The target is a DUF5753 domain-containing protein from Streptomycetaceae.

Target sequence: MPYISLEESASGVTDYSCTFLMGLLQTPEYAAAVMRASFPRETEDQIKERVELRMRRQAVLERDDPPLLWVIVHEAVLRTAVGGAAVMVGQIDHLMVLMQSPHVTLQVLPYKAGAAPSHLPFTLLALDGKPHAVYAETPTHGGQVDKTPSVVASAVNMFDRLRMAACSEEESLVLIRKIMEDHAK

Starting nanobody, numbered sequentially along the chain: QVQLVESGGGSVQPGESLRLSCQASGRLSDFASMAWYRQAPGKQRELVARIYPSGFAMYGDSAWGRFTISRDNTRNTVYLQMTSLNVEDTAVYYCNGEKAEIDSYEEDNDYWGRGTQVTVSS

Predicted structure:
Amino acid sequence: MPYISLEESASGVTDYSCTFLMGLLQTPEYAAAVMRASFPRETEDQIKERVELRMRRQAVLERDDPPLLWVIVHEAVLRTAVGGAAVMVGQIDHLMVLMQSPHVTLQVLPYKAGAAPSHLPFTLLALDGKPHAVYAETPTHGGQVDKTPSVVASAVNMFDRLRMAACSEEESLVLIRKIMEDHAK
Amino acid sequence: QVQLVESGGGSVQPGESLRLSCQASGRLSDFASMAWYRQAPGKQRELVARIYPSGFAMYGDSAWGRFTISRDNTRNTVYLQMTSLNVEDTAVYYCNGEKAEIDSYEEDNDYWGRGTQVTVSS
Repeated sequence: MPYISLEESASGVTDYSCTFLMGLLQTPEYAAAVMRASFPRETEDQIKERVELRMRRQAVLERDDPPLLWVIVHEAVLRTAVGGAAVMVGQIDHLMVLMQSPHVTLQVLPYKAGAAPSHLPFTLLALDGKPHAVYAETPTHGGQVDKTPSVVASAVNMFDRLRMAACSEEESLVLIRKIMEDHAK
Repeated sequence: QVQLVESGGGSVQPGESLRLSCQASGRLSDFASMAWYRQAPGKQRELVARIYPSGFAMYGDSAWGRFTISRDNTRNTVYLQMTSLNVEDTAVYYCNGEKAEIDSYEEDNDYWGRGTQVTVSS
């Protein structure tokens, strides 16, 4: 089952971001900057098409019964100047808009937390309220979906440890605002 | 074509307050940010305050601590509440809206109102 179909069916999406923001949270400008870096020989029209596909995936967040989205973002992701300062200001503002939704929980894993329990990003997908699959990208072969119960259980435990190390939602918002100010200066 | 119309300007005495309004003909959510700028005679236009869709706001040095920018998406209006006005605040105040770069395939992504005069005199 391809990842997109699972994401569309999910009752819950749990994500740890340590390099780039997950696609469901990205603005078009941020997505374009990431894709230009990944596909430097593509034309602007090809990049635009990739961005449009990514933005269409985000419709899952706007349906009547959106999935519960729980994201932990490493502080480094927010401080990396993807697309430059203006793009990052817009992207971080978008996160704060999303955080106003009762269906979205976003926390920051701060630098002061030290070594994160995971140095690789991953996404957990829940169906009918139960953990179902783990998605992780590889450096060379795109993403892998793994439904093996022991792998899923391991990822759940890892996300629990990430939650314990992360800032609270309120503390995260304070830090996010400061980071936005730092980019805007 | 989106239009921005400022109102609420006028003459006041030092120490008084004034509230400026900027009505957009379209949705405020179509803009990446909204801002107030001002230009005094013989001076360059300067940023007074900027507000983003989240409600996050940033202020220019001259406005910090005295002015508050806010937005009302249901009325498509941005406000500038000015307090403790002094003669140096006399200027034409302009509403500005900026659209995101990816939407800038349109010819303009930077929109300005015609301005409203604020005069502070004793």

Every structure and outcome described here is a model's prediction, plausible but untested by experiment.

Q: Would you expect Y52F, S54N, F56I and I102V to help this binder engage the target?

A: No, they should hinder it greatly, and the model cannot place the variant reliably. In the starting binder's CDR2, Tyr52 rests on target Val89, Asp93 and Met180, Ser54 hydrogen-bonds to Asp93 and Gln100, and Phe56 covers Met96, Arg177, Met180 and Glu181. Ile102, in CDR3, meets target Pro28. Disturbing so much is probably costly, but no single replacement can be blamed.

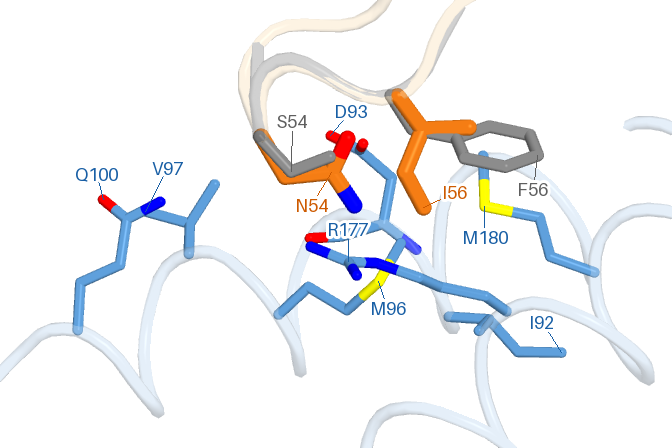
S54N and F56I on the earlier pose near target Asp93, Met96 and Met180, with old side chains gray, new ones orange and target residues blue. Only one of the repeated predictions is pictured each time, with dashes for its possible hydrogen bonds; the discussion ignores those that don't recur across predictions.

Q: Can you tell me whether E101G with E106D improves or worsens binding?

A: It worsens predicted binding sharply, leaving no dependable pose. In the binder's CDR3, Glu101 only grazes target Glu29 and Glu106 has no lasting contact, so the contacts do not explain the loss.

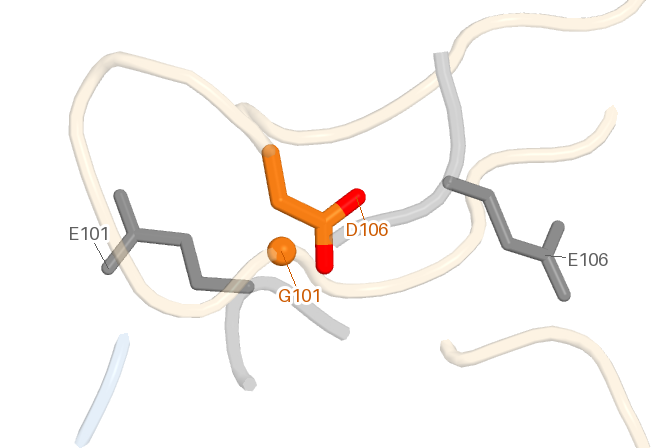
E101G and E106D on the earlier pose, with no target residue close enough to draw.

Q: Relative to the incumbent, still the starting design, is the S104I variant a tighter or a looser binder?

A: Looser, by prediction. Binder Ser104 has no steady partner, and with isoleucine the pose becomes uncertain. A greasy side chain may be a liability with nothing to rest against.

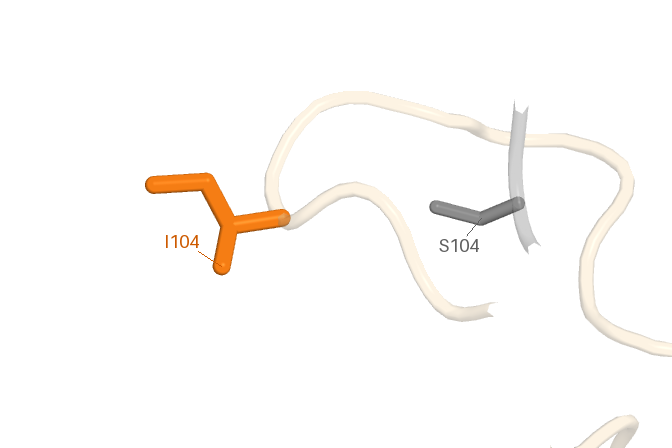
S104I on the earlier pose, with no target residue close enough to draw.

Q: Does the D103F variant represent an improvement in binding?

A: Yes, a predicted improvement, and it becomes the incumbent. Binder Asp103 makes no stable contact, whereas Phe103 lies against target Lys48. Lysine's long hydrocarbon stem suits an aromatic ring, and removing an acid near target Glu44 may also help.

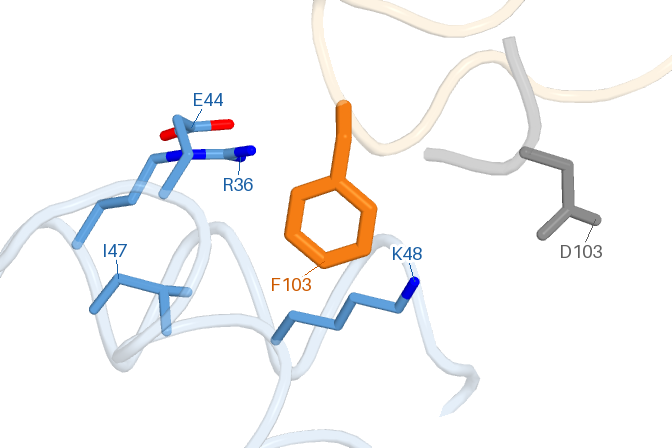
D103F near target Arg36, Glu44 and Lys48, with the old binder laid onto the new pose.

Q: What consequence do S54A, S104I and Y105K have for binding?

A: Predicted binding becomes much weaker, with no trustworthy pose. Alanine lacks the hydroxyl that binder Ser54 offers target Asp93, a plausible cause. But the incumbent's Ser104 and Tyr105, which both brush target Glu44, change too, so blame is uncertain.

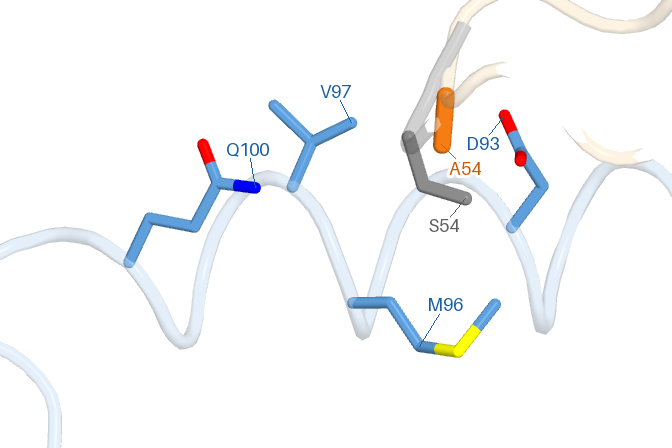
S54A beside target Asp93, Met96, Val97 and Gln100.

Q: Is it true, as my colleague thinks, that the variant with P53L, S54R and I102Q binds more poorly than the incumbent?

A: The prediction sides with your colleague by a wide margin, and no clear pose emerges. Binder Pro53 skims target Asp93 and Val97, while Ile102 now touches Glu29 and bonds through its backbone to Arg36. Arginine could pair with target Asp93 in principle, but may be too bulky for Ser54's place against the helix.

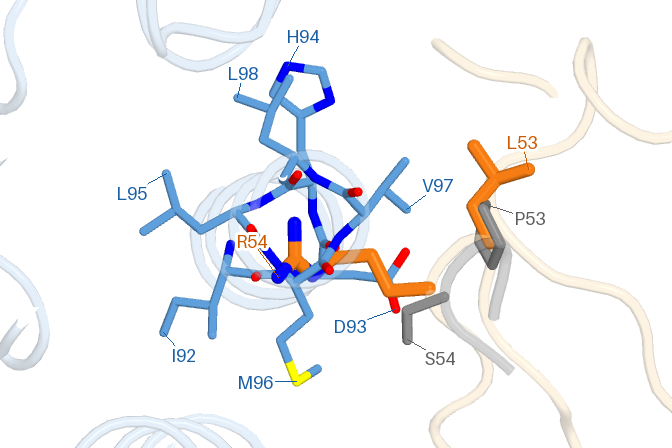
S54R and P53L on the earlier pose near target Asp93, Met96 and Val97.

Q: Would you expect P53V, I102L and F103M to help engagement?

A: No, predicted engagement seems unaffected, and the incumbent stays. Unlike proline, binder Val53 has a backbone NH, and it gains a backbone hydrogen bond to target Asp93 while resting on Val97. Leu102 trades target Glu29 and Arg36 for Pro28, and Met103 keeps Lys48 and adds Glu44. Gains and losses may cancel.

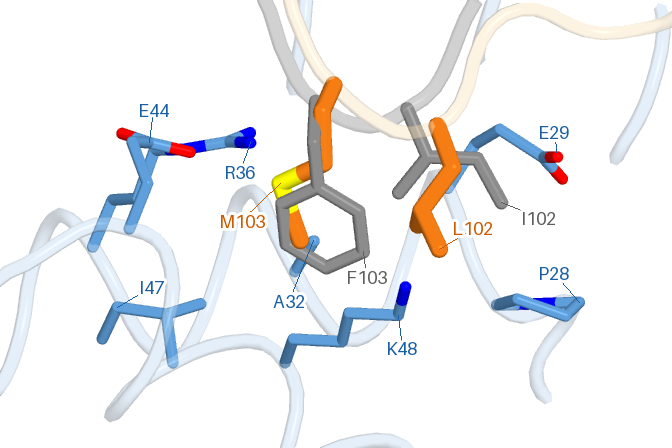
F103M and I102L near target Pro28, Glu29, Glu44 and Lys48.

Q: Does F56M with I102L improve or worsen binding?

A: It worsens predicted binding severely, and the binder finds no settled position. Leu102 has just appeared in a neutral variant, so suspicion leans toward binder position 56, where flexible methionine may not replace a flat ring across target Met96 and Met180.

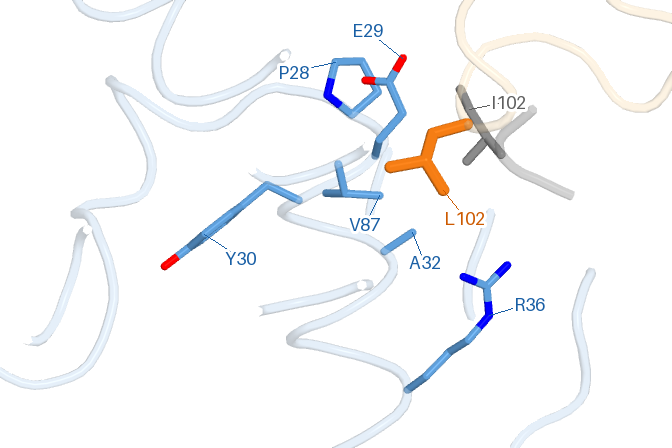
I102L on the earlier pose near target Pro28, Glu29 and Arg36.

Q: Is the variant with D30R, P53R, A100Y and E101G tighter or looser than the incumbent?

A: Tighter in the model, and all four replacements carry forward. Binder Arg53 gains the backbone bond to target Asp93 and leans on Val97, while Phe103 picks up Glu44. Tyr100 touches target Glu29 more lightly than alanine does, and positions 30, in CDR1, and 101 have no steady partner before or after. Shedding acids may suit this acidic surface, but the credit cannot be divided.

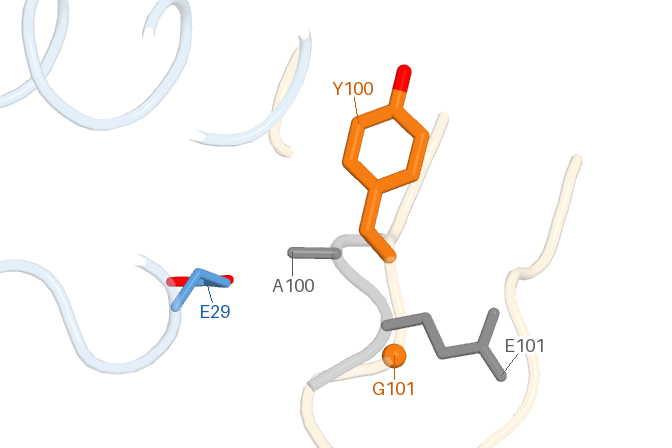
A100Y and E101G beside target Glu29.

Q: Does the variant with Y52R and R53N represent an improvement?

A: No, a large predicted regression, without a credible pose. Binder Tyr52 lies across target Val89, Asp93 and Met180, and Arg53 against Val97. A charged chain and a short amide probably cover this largely nonpolar patch poorly.

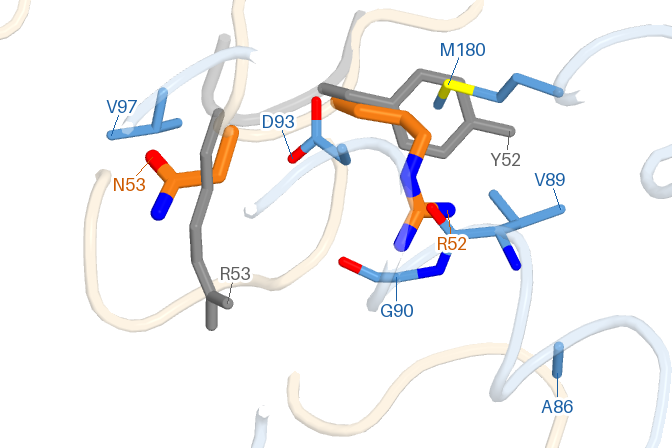
Y52R and R53N on the earlier pose near target Val89, Asp93, Val97 and Met180.

Q: What do I102R, S104I and E106D do to binding?

A: Predicted binding becomes stronger, giving a new incumbent. Binder position 102 exchanges target Pro28 and Arg36 for a backbone bond to Glu29. Ile104 settles on target Pro28, Glu29 and Ala32, where serine has no partner, and Tyr105 gains Lys48 and Glu52. Position 106 remains unengaged, Phe103 leaves target Glu44 and Lys48, and Tyr52 loses Met180. S104I and E106D both appear in earlier losing variants, so their value seems to depend on the surrounding loop.

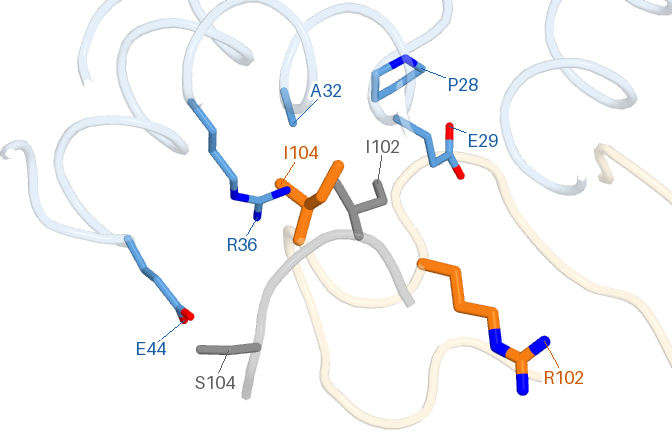
I102R and S104I near target Pro28, Glu29, Ala32 and Arg36.

Q: My colleague thinks the variant with F56Y and G101A binds more poorly than the incumbent. What is your opinion?

A: The model agrees. The incumbent's Phe56 spans target Val89, Met180, Glu181 and Ala184, but tyrosine keeps only Met180 and Glu181, perhaps because its hydroxyl fits poorly. Ala101 retains glycine's backbone bond to target Glu29 and adds Pro28. Although binder Tyr52 and Phe103 gain contacts, Arg102 loses its bond to Glu29, Ile104 leaves Ala32 and Tyr105 leaves Lys48.

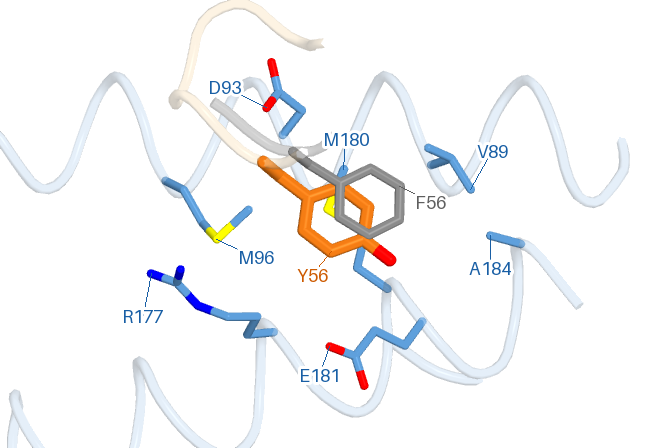
F56Y near target Val89, Met180, Glu181 and Ala184.

Q: Would you expect Y52L and F56Q to help engagement?

A: No, they should hinder it. Binder position 52 keeps target Asp93 but swaps Val89 and Gly90 for Met180, and Gln56 holds only Met180. In CDR3, Phe103 gains contacts, while Gly101 loses its bond to target Glu29, Ile104 loses Ala32 and Tyr105 loses Lys48. Without the two rings, the whole binder seems to sit differently.

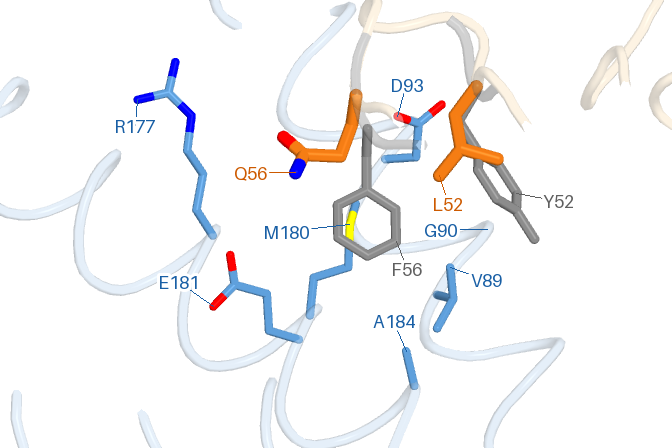
F56Q and Y52L near target Val89, Gly90, Asp93 and Met180.

Q: Can you tell me whether F56L with G101D improves or worsens binding?

A: It worsens predicted binding greatly, and the pose is unreliable. Leucine offers less surface than binder Phe56 to the patch around target Met180. Aspartate also puts a negative charge where binder Gly101 bonds to target Glu29. Either could be responsible.

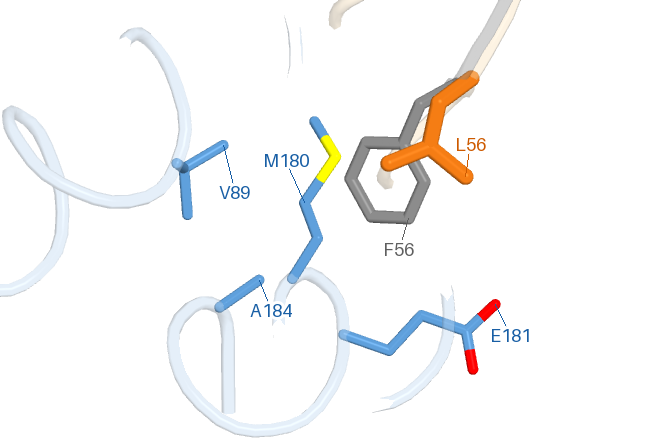
F56L beside target Val89, Met180, Glu181 and Ala184.

Q: Is the variant with Y52H and R53I tighter or looser than the incumbent?

A: Far looser by prediction, with no well-defined pose. Histidine is smaller and more polar than binder Tyr52, and may cover target Val89 and Gly90 poorly. Isoleucine could in principle keep Arg53's backbone bond to target Asp93, as valine does, so position 52 is the likelier, though unproven, cause.

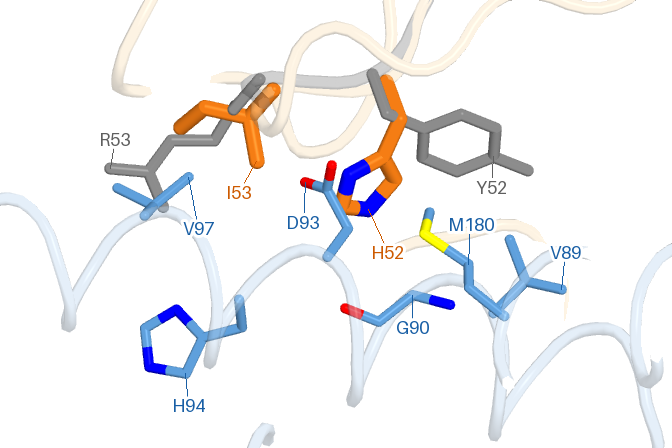
Y52H and R53I on the earlier pose near target Val89, Gly90, Asp93 and Val97.

Q: Does the variant with S54G, G101A and Y105R represent an improvement?

A: No, a steep predicted regression, and the model cannot settle on a pose. Binder Ser54's hydroxyl is no longer there for target Asp93, and Gly101 gains a methyl beside Glu29. Tyr105's ring, which covers target Pro28, Lys48, Val51 and Glu52, gives way to a charge that Lys48 may repel. The effects cannot be separated.

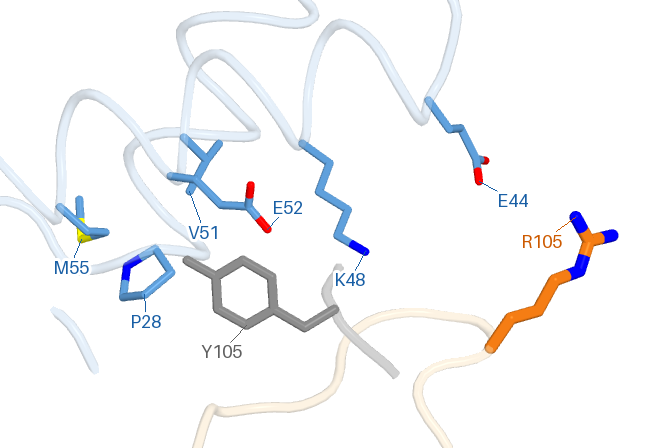
Y105R on the earlier pose near target Pro28, Lys48, Val51 and Glu52.

Q: What consequence do N109Y and D110A have for binding?

A: Predicted binding becomes stronger, and both replacements are kept. Neither CDR3 position has a steady target contact before or after, and binder Ile104 even loses target Pro28, so the contacts do not explain the gain. A change in loop shape or the loss of another acid might.

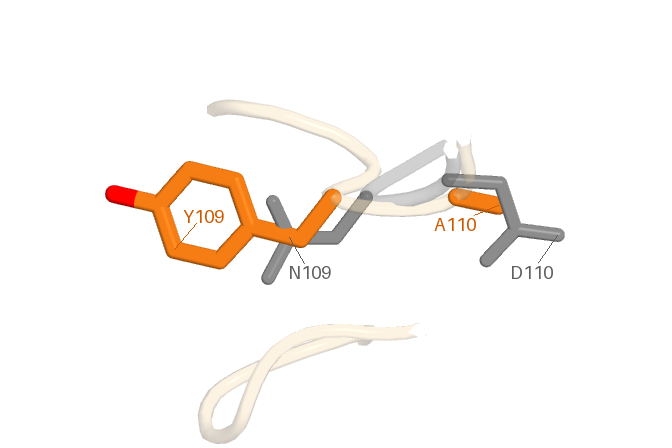
N109Y and D110A, with no target residue close enough to draw.

This last variant is the best overall, predicted to bind far better than the start and with a confidently modelled interface. It carries D30R, P53R, A100Y, E101G, I102R, D103F, S104I, E106D, N109Y and D110A.

Final sequence: QVQLVESGGGSVQPGESLRLSCQASGRLSRFASMAWYRQAPGKQRELVARIYRSGFAMYGDSAWGRFTISRDNTRNTVYLQMTSLNVEDTAVYYCNGEKYGRFIYDEDYAYWGRGTQVTVSS

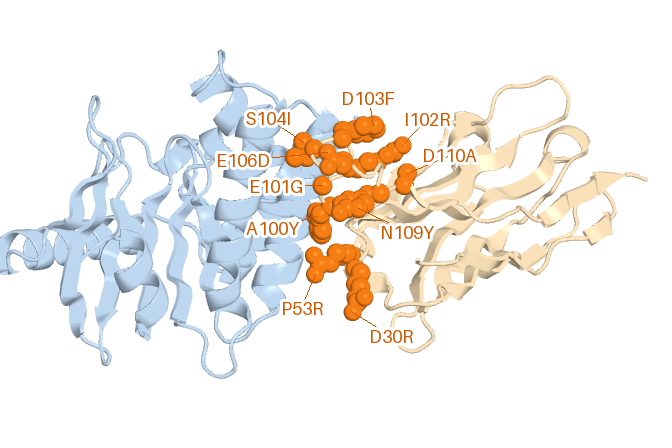
The final complex, with the target pale blue, the binder pale orange and side chains that differ from the start as orange spheres.

In CDR2, the predictions favor aromatic rings around a small hydrogen-bonding residue: binder Tyr52 on target Val89, Gly90 and Asp93, Phe56 on Val89, Met180, Glu181 and Ala184, and Ser54 bonded to Asp93. Binder Met58 adds cover on target Ala184, and position 53 offers a backbone bond to Asp93 and a nonpolar stretch for Val97.

In CDR3, they favor backbone bonds from binder Gly101 and Arg102 to target Glu29, flanked by aromatic or hydrophobic side chains: Tyr100 on target Thr27 and Pro28, Ile104 on Glu29, Ala32 and Val51, and Tyr105 on Pro28, Val51 and Glu52. Fewer acids overall seem preferable, although binder Asp106 ends up in a salt bridge with target Lys48.

The predictions argue against replacing binder Tyr52, Ser54 or Phe56, or putting a positive charge at 105. Every variant that does so fares worse, though always with other replacements alongside.